A site that mixes aromatic and aliphatic side chains with charged groups and exposed backbone poses a double problem: a binder must cover the nonpolar surface while compensating polar groups for the water they lose. Here the site belonged to a putative acetyltransferase from Nocardia, and the binder was a 121-residue nanobody. All structures and binding outcomes were computed, and none was measured.

Target sequence: MEIAHDPQPVYRQARFTDLTDIAAIEAEVFHEPYLYLMLRQLFELHGSAWLVAELEGAVIGYALVLEKDGKALLFTFAVARSRQGRTYGRALLEAALSRCRELGAREMSLTVRPDNLAASNLFKRVGFVFRAHDDRYFGPGEPRDVFFHPLRD

Starting nanobody: EVQLLESGGGLVQPGGSLRLSCAASGFTYDDYPSYWVRQAPGKGPEWVSTIDWFVGKTYYADSVKGRFTISRDNSKNTLYLQMNSLRAEDTAVYYCAKFGPSVGDGAPFYRGQGTLVTVSS

In silico complex, binder last:
């Protein structure tokens, strides 16, 4: 089969009705996903900064942030498993950075397991900078690297 | 070491009150949402209440709204659940839990061993 051209995702603000699809991708991609009710509660406070990638009417990825005092924290970010390994993750992160800049955030930060090299390399390519490593960020056996991206010139 | 320790459960008559506590230790960062979840005998876990770390907004399951109050004392790193007007259907093991945001491999979900609340006449 030959495709004449690949449609590009629409990167748009998440809606309440997207939360079911987001929870489904969470459960597909992660061992310990955020549950629907948790996402719903956070959406009430932070949803204006949440993005989805929509392709052919389907949500294929998301970037979810918590925002306070000019700082954004990317707390979950995923692309559906069948869509990984392409440019969608990078494009979604760049859209999330742009959205948070529009909303006045001075920086975006995240934490990631040090051995998740694929994710760390993606964050570096998008312009995130290593800030710190903590062997016990969430307790023994739960190390994390902290990265940030400045959003102000 | 990470530890969440629930306490304050016990046997109480319908209409009574209990205050549950959850002491946290071993975290480098404690500014994450905190939850109370319960599990009645032979049933699955049921979310009870949430307190958001950013603005302290509270959320309650419909079954407990108006009777239960979640609160937090950051100086003691302790989460509370004040339970009033208790009913037999509130009988369960109560757990506190904390999420930590982490991109890539999901969020860690920490909970203790729980504290039993029995509401019986």
């Amino acid at each position: 089969m030959e495709i004449a051209h690949d449609p590009q995702p629409v990167y748009r603000q998440a809606r309440f009705t997207d939360l079911t699809d987001i929870a489904a991708i969470e459960a597909e991609v992660f061992h310990e996903p955020y549950l629907y009710l948790m996402l719903r509660q956070l959406f009430e406070l932070h949803g204006s900064a949440w993005l989805v990638a929509e392709l052919e009417g389907a949500v294929i990825g998301y970037a979810l942030v918590l925002e306070k005092d000019g700082k954004a924290l990317l707390f979950t970010f995923a692309v559906a498993r069948s869509r990984q390994g392409r440019t969608y993750g990078r494009a979604l992160l760049e859209a999330a950075l742009s959205r948070c800049r529009e909303l006045g955030a001075r920086e975006m930060s995240l934490t990631v397991r040090p051995d998740n090299l694929a994710a760390s390399n993606l964050f570096k390519r998008v312009g995130f900078v290593f800030r710190a490593h903590d062997d016990r960020y969430f307790g023994p056996g739960e190390p994390r690297d902290v990265f940030f991206h400045p959003l102000r010139d | 070491e990470v530890q969440l320790l629930e306490s304050g459960g016990g046997l109480v008559q319908p209409g009574g009150s209990l205050r549950l506590s959850c002491a946290a230790s071993g975290f480098t960062y404690d500014d994450y949402p905190s939850y109370w979840v319960r599990q009645a005998p032979g049933k699955g876990p049921e979310w009870v209440s949430t307190i958001d770390w950013f603005v302290g907004k509270t959320y309650y399951a419909d079954s407990v709204k108006g009777r239960f109050t979640i609160s937090r004392d950051n100086s003691k790193n302790t989460l509370y659940l004040q339970m009033n007007s208790l009913r037999a259907e509130d009988t369960a093991v109560y757990y506190c839990a904390k999420f930590g945001p982490s991109v890539g491999d999901g969020a860690p979900f920490y909970r203790g061993q729980g504290t039993l609340v029995t509401v019986s006449s």

Numbering ran sequentially along each chain and followed no antibody scheme. Each variant was built on and compared with the template, the best design up to that point.

## Variant 1: W53D+V55G+S102K

Benchmarked against the template, W53D+V55G+S102K ranked about equally for predicted binding. In CDR2, Trp53 had rested on target Leu66, whereas Asp53 only grazed target Lys68; position 55 stayed marginal. In CDR3, Ser102 had hydrogen-bonded to target Arg144. Lys102 instead lay against target Phe30, Glu32, Pro33 and Tyr34 and bonded to the backbone of Glu32 and Phe75, while its neighbours lost their bonds to target Thr111. Gains and losses may have cancelled, and the template was kept.

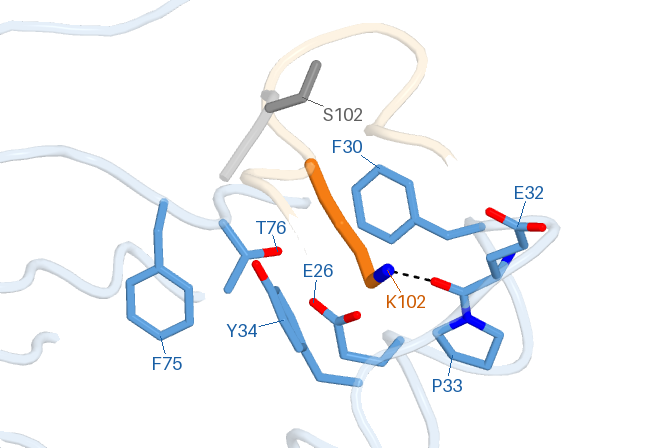
S102K, with the old side chain gray, the new one orange and target residues, including Phe30, Glu32, Tyr34 and Phe75, blue. Each close-up shows one of several predicted models, with close polar atoms joined by dashes; the text counts only contacts that most of the models share.

## Variant 2: S102V

Our model estimated that S102V diminished binding. The variant could not be placed reliably on the target, so its contacts were unknown. Valine lacks the hydroxyl with which Ser102 could bond to target Arg144, a plausible cost, and the change was dropped.

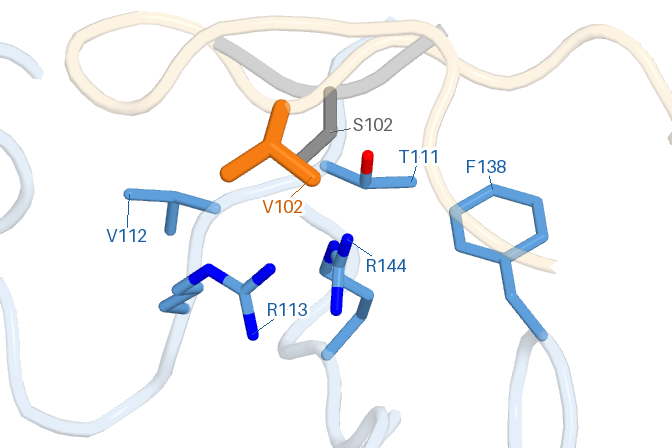
S102V with target Thr111, Arg113, Phe138 and Arg144.

## Variant 3: D30T+D31N+S102Q

The binder with D30T+D31N+S102Q was predicted to outbind the template, and replaced it. Where serine had engaged target Arg144, Gln102 lay against target Phe30 and Tyr34 and hydrogen-bonded to Glu26 and the Glu32 backbone. Its own backbone bonded to target Tyr34, Phe75 and Phe77, and binder Phe27 and Pro101 gained contact with target Phe138.

Glutamine's methylenes and terminal amide appeared well suited to this partly aromatic, partly polar pocket. However, although CDR1 positions 30 and 31 made no steady contact before or after, removing their negative charges could also have contributed.

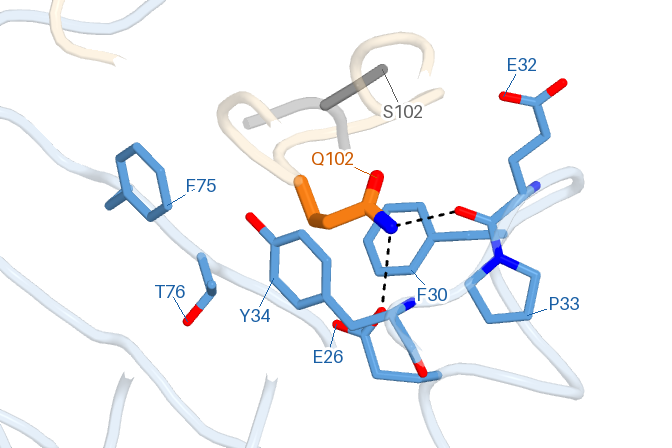
S102Q with target Glu26, Phe30, Glu32, Tyr34 and Phe75, the old binder superimposed on the new pose.

## Variant 4: T30S+T58I+Q102P

In terms of predicted binding, T30S+T58I+Q102P made the binder far inferior to the template. No dependable binding geometry emerged. Neither threonine had steadily touched the target, so suspicion fell on Pro102, which lacks both glutamine's amide and a backbone NH, although this variant did not isolate it.

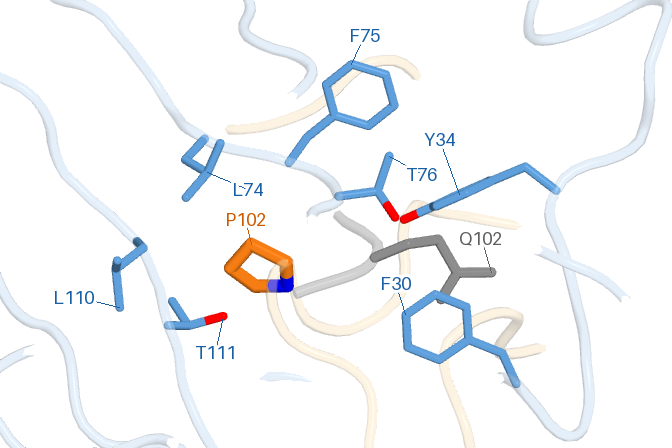
Q102P with target Phe30, Tyr34, Phe75 and Thr111.

## Variant 5: Y35W+Q102V+V103S

Against the template, Y35W+Q102V+V103S ranked far lower for predicted binding. The complex was too uncertain to assign new contacts. Binder Tyr35 had only brushed target Met38, but Val103 had nestled against target Leu74, Thr76 and Phe123. Putting a polar serine in that largely nonpolar recess while removing the Gln102 amide may have weakened adjacent anchors.

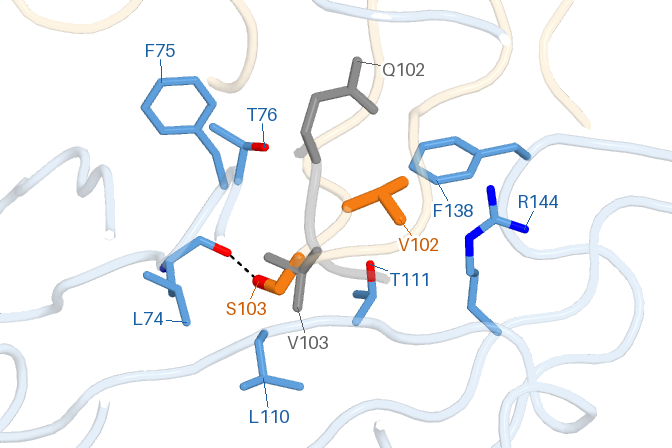
Q102V+V103S with target Leu74, Phe75, Thr76 and Thr111.

## Variant 6: T58I

Our model estimated that T58I alone boosted binding, and it was carried forward. In CDR2, Thr58 had lacked a steady partner, and Ile58 only skimmed target Leu45. Nearby, binder Val55 gained contact with target Leu66, while binder Phe54 left target Lys68. The benefit may therefore have come from a resettling of the loop. T58I was thus an unlikely cause of the loss in variant 4.

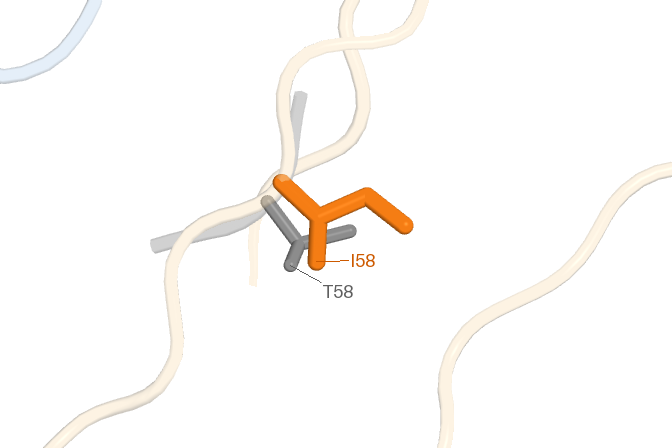
T58I, with no target residue near enough to be drawn.

## Variant 7: T28D

The binder with T28D was predicted to underperform the template by a wide margin. Thr28 in CDR1 had touched and hydrogen-bonded to target Asp134. An aspartate there would set one carboxylate against another, so repulsion was a reasonable inference, though the variant gave no trustworthy pose in which to check it.

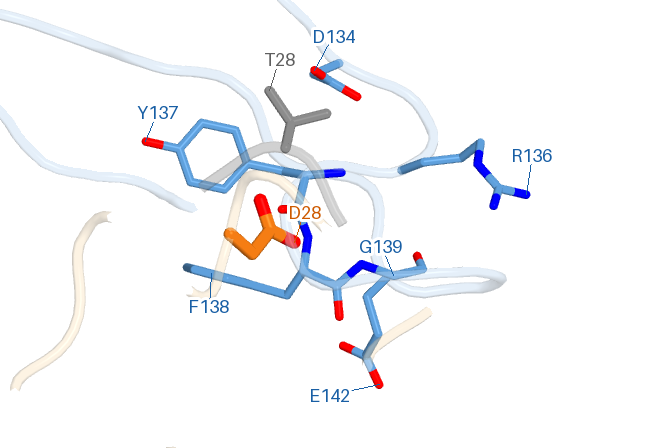
T28D superimposed on the earlier design's pose, with target Asp134, Arg136, Tyr137 and Phe138.

## Variant 8: Q102P+V103T+P108L

For binding the target, Q102P+V103T+P108L was expected to leave the nanobody far inferior to the template. Its placement was unresolved, but all three changes fell on engaged CDR3 residues. Gln102 had held its hydrogen-bond network, Val103 had sat among target Leu74, Phe75, Thr76, Phe77 and Phe123, and Pro108 had rested on target Phe138 and Glu142. Lost bonds, added polarity or an altered loop shape could each have contributed.

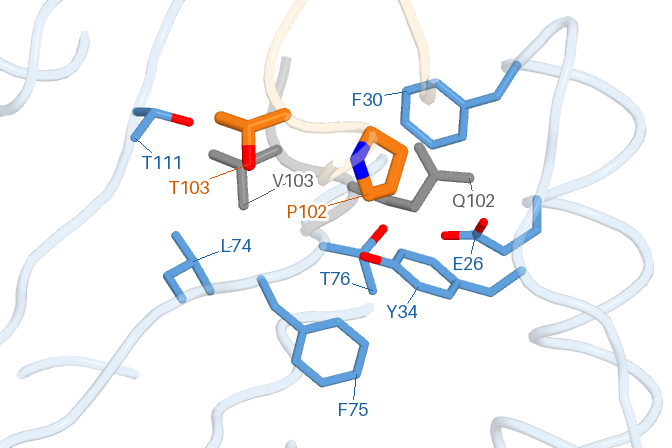
Q102P+V103T with target Glu26, Phe30, Tyr34, Leu74 and Phe75.

## Variant 9: Y29F

Benchmarked against the template, Y29F ranked far lower for predicted binding. Tyr29 in CDR1 had leaned on target Tyr137, whereas Phe29 held no steady contact, and binder Phe54 also lost target Ala72. Only a hydroxyl was removed, and it had no identified bond to the target, so the contacts did not fully explain so large an effect.

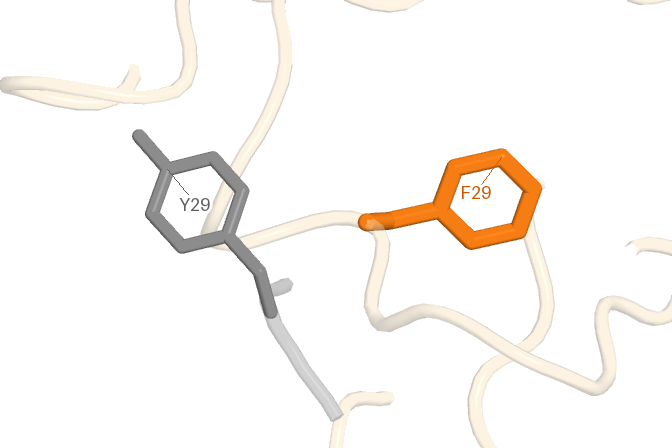
Y29F, with the old binder superimposed on the new pose and no target residue near enough to be drawn.

## Variant 10: P33V

Our model estimated that P33V greatly boosted binding, and it entered the template. Both proline and valine at this CDR1 position lay against target Phe75. The gains appeared elsewhere: binder Phe99 reached the same ring, binder Tyr59 met target Glu44, and binder Phe109 met target Glu32. Valine preserves a nonpolar surface while lifting proline's backbone constraint, which may have let the neighbouring loops seat more closely.

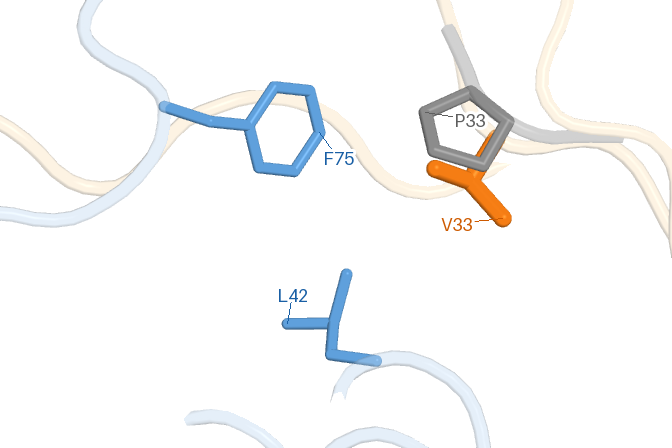
P33V with target Leu42 and Phe75.

## Variant 11: D52S

The binder with D52S was predicted to roughly match the template, which was kept. In CDR2, both Asp52 and Ser52 touched and hydrogen-bonded to target His46. A small polar side chain apparently sufficed, with no evident need for a negative charge.

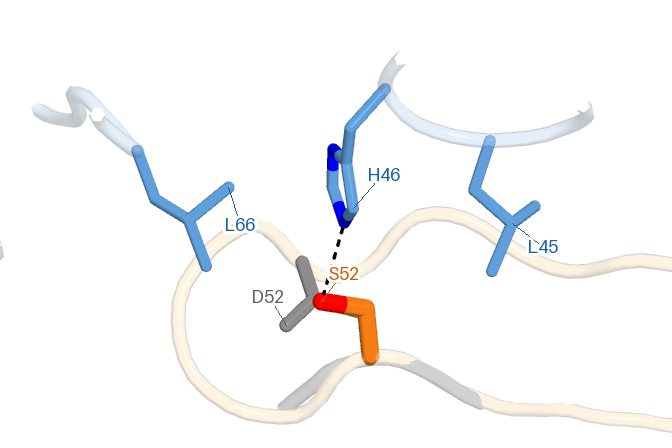
D52S with target Leu45, His46 and Leu66.

## Variant 12: A107V

In terms of predicted binding, A107V left the binder about on par with the template and was not retained. Either residue at this CDR3 position rested on target Phe138, but with valine the adjacent binder Pro108 lost its contact with that ring. The added bulk may simply have redistributed contact over an already covered surface.

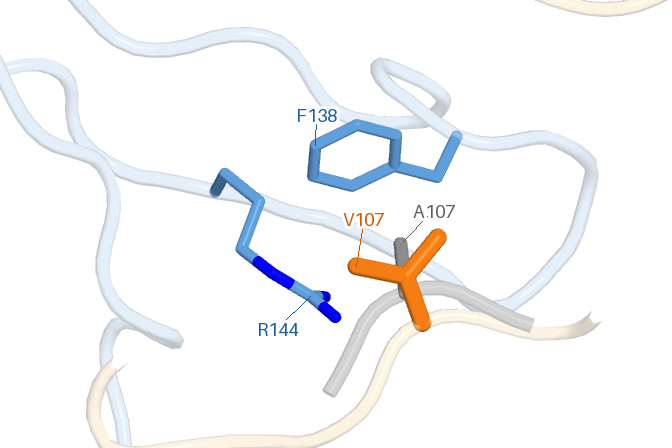
A107V with target Phe138 and Arg144.

## Variant 13: Y29F+F54S+V55G

Against the template, Y29F+F54S+V55G ranked far lower for predicted binding. Phe54 in CDR2 had covered target Leu66, Glu67, Ala72 and Leu73, whereas Ser54 reached only target Lys68. Val55 had touched target His46 and bonded through its backbone to Lys68, but Gly55 had no lasting partner. Phe29 this time preserved tyrosine's contacts with target Tyr137 and Phe138. Uncovering the nonpolar patch beneath CDR2 was a plausible cost, but Y29F alone had fared badly on an earlier template, so the blame could not be apportioned.

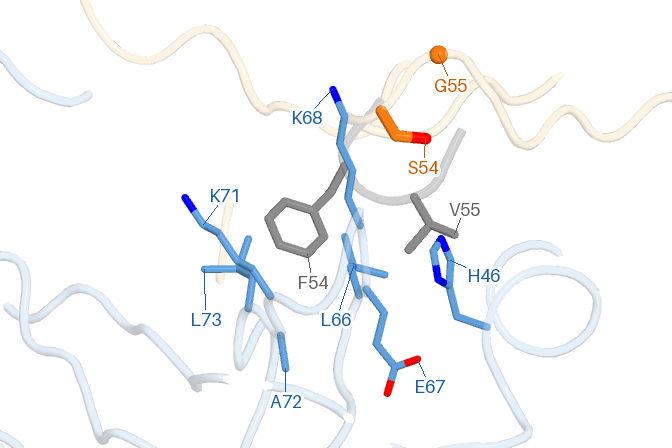
F54S+V55G with target His46, Leu66, Lys68, Ala72 and Leu73.

## Variant 14: P108G

Our model estimated that P108G sharply diminished binding. Pro108 had lain against target Phe138 and Glu142, while Gly108 merely grazed target Glu32. The pose shifted, separating binder Thr28 from target Tyr137 and framework Trp47 from target Met38. These distant losses suggested that proline helped hold the shape of CDR3 as well as supplying contact surface.

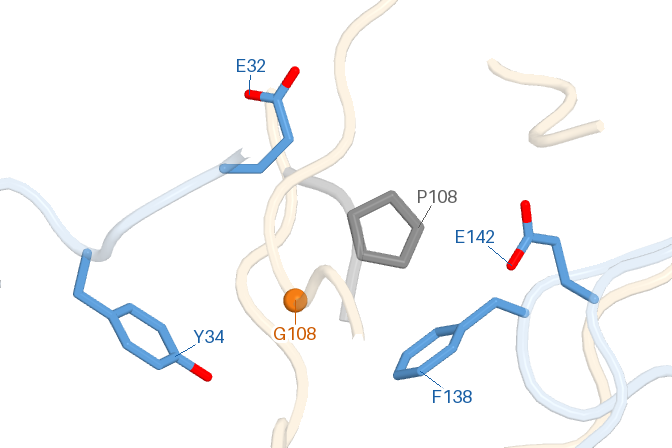
P108G with target Glu32, Tyr34, Phe138 and Glu142.

## Variant 15: Q102P

The binder with Q102P alone was predicted to fall far short of the template. All the hydrogen bonds of Gln102 disappeared, and Pro102 only brushed target Phe75, Thr76, Thr111 and Phe138. In CDR1, Asn31 gained target Tyr137 and Phe138, but Thr28 lost its bonds to target Asp134 and Tyr137. Proline can neither reach as far as glutamine nor donate a backbone hydrogen bond, and this change might by itself have accounted for variants 4 and 8.

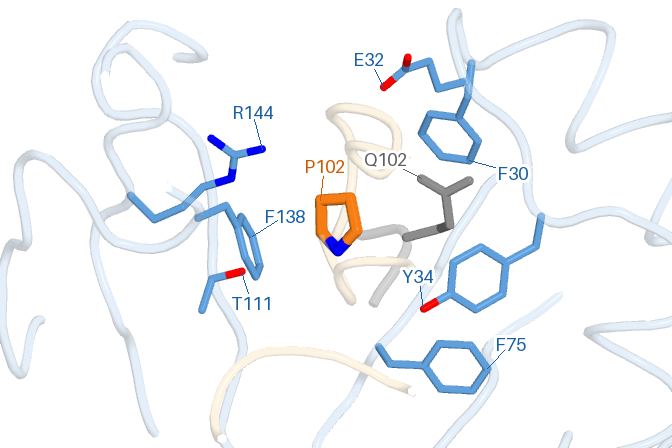
Q102P with target Phe30, Glu32, Tyr34, Phe75 and Phe138.

## Variant 16: Y59F+P108N+F109L

For binding the target, Y59F+P108N+F109L was expected to make the nanobody inferior to the template. In CDR2, Phe59 kept target Glu44 but lost Gln41. In CDR3, Leu109 kept target Glu32 and Met38 but lost target Pro33 and Tyr34, which the larger phenylalanine had covered. Asn108 stayed on target Phe138 and hydrogen-bonded to Glu142 and Arg144. Those new bonds apparently did not offset the reduced contact or the loss of proline's rigidity, though no change was isolated.

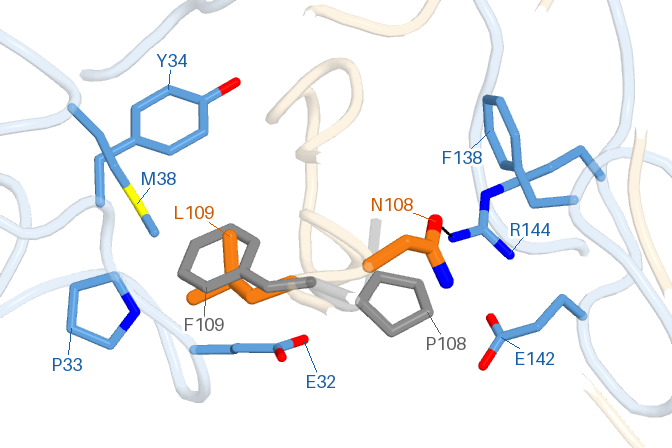
P108N+F109L with target Glu32, Tyr34, Met38, Phe138, Glu142 and Arg144.

## Variant 17: Y29E+Y35W+Y110D

Benchmarked against the template, Y29E+Y35W+Y110D ranked lower for predicted binding. Glu29 retained tyrosine's contacts with target Tyr137 and Phe138. Trp35 in CDR1 engaged target Met38 and Gln41, but binder Trp47 lost its contact with the former and its bond to the latter, perhaps through crowding. Binder Asp52 also no longer pressed on target His46. In CDR3, Asp110 gave up the bond that Tyr110 had made to the target Phe138 backbone. Any of these losses, or the added negative charge, might have been responsible.

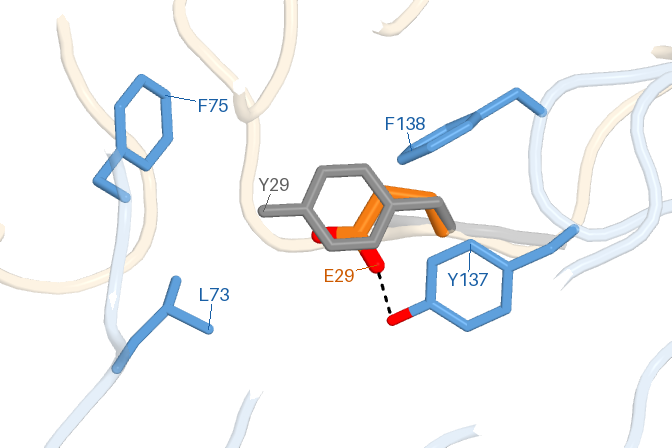
Y29E with target Leu73, Phe75, Tyr137 and Phe138.

## Final design

The best design was variant 10, which carried D30T+D31N+P33V+T58I+S102Q. It was predicted to bind far better than the starting nanobody, and its interface was modelled with confidence.

Final nanobody: EVQLLESGGGLVQPGGSLRLSCAASGFTYTNYVSYWVRQAPGKGPEWVSTIDWFVGKIYYADSVKGRFTISRDNSKNTLYLQMNSLRAEDTAVYYCAKFGPQVGDGAPFYRGQGTLVTVSS

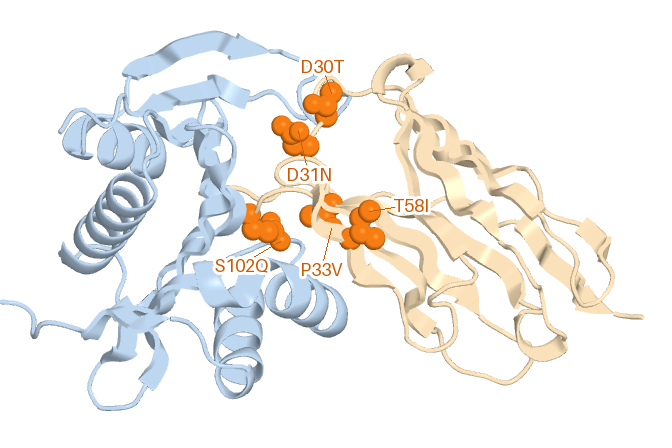
The whole final complex, with the target pale blue, the binder pale orange and the side chains that differ from the start as orange spheres.

## What the predictions favored

In CDR3, the predictions favored glutamine at 102, whose length and amide suited the pocket formed by target Glu26, Phe30, Glu32 and Tyr34, and whose backbone paired with target Phe75 and Phe77. Beside it, nonpolar Val103 filled the recess around target Leu74 and Phe123. Binder Phe99 and Phe109 covered target Tyr34 and Met38, and a rigid Pro108 sat on target Phe138.

In CDR1, they favored a neutral hydrogen-bonding threonine at 28 opposite target Asp134, tyrosine at 29, and valine over proline at 33 against target Phe75. In CDR2, they favored isoleucine at 58 and, less certainly, an aromatic residue at 54 over target Leu66 and Leu73. Binder position 52 accepted aspartate or serine, and 107 alanine or valine.

The predictions weighed against proline or valine at binder position 102, aspartate at 28, phenylalanine at 29 and glycine at 108. Polar residues at 103 and smaller side chains at 54, 55, 109 and 110 also appeared only in poorer designs, but always alongside other changes.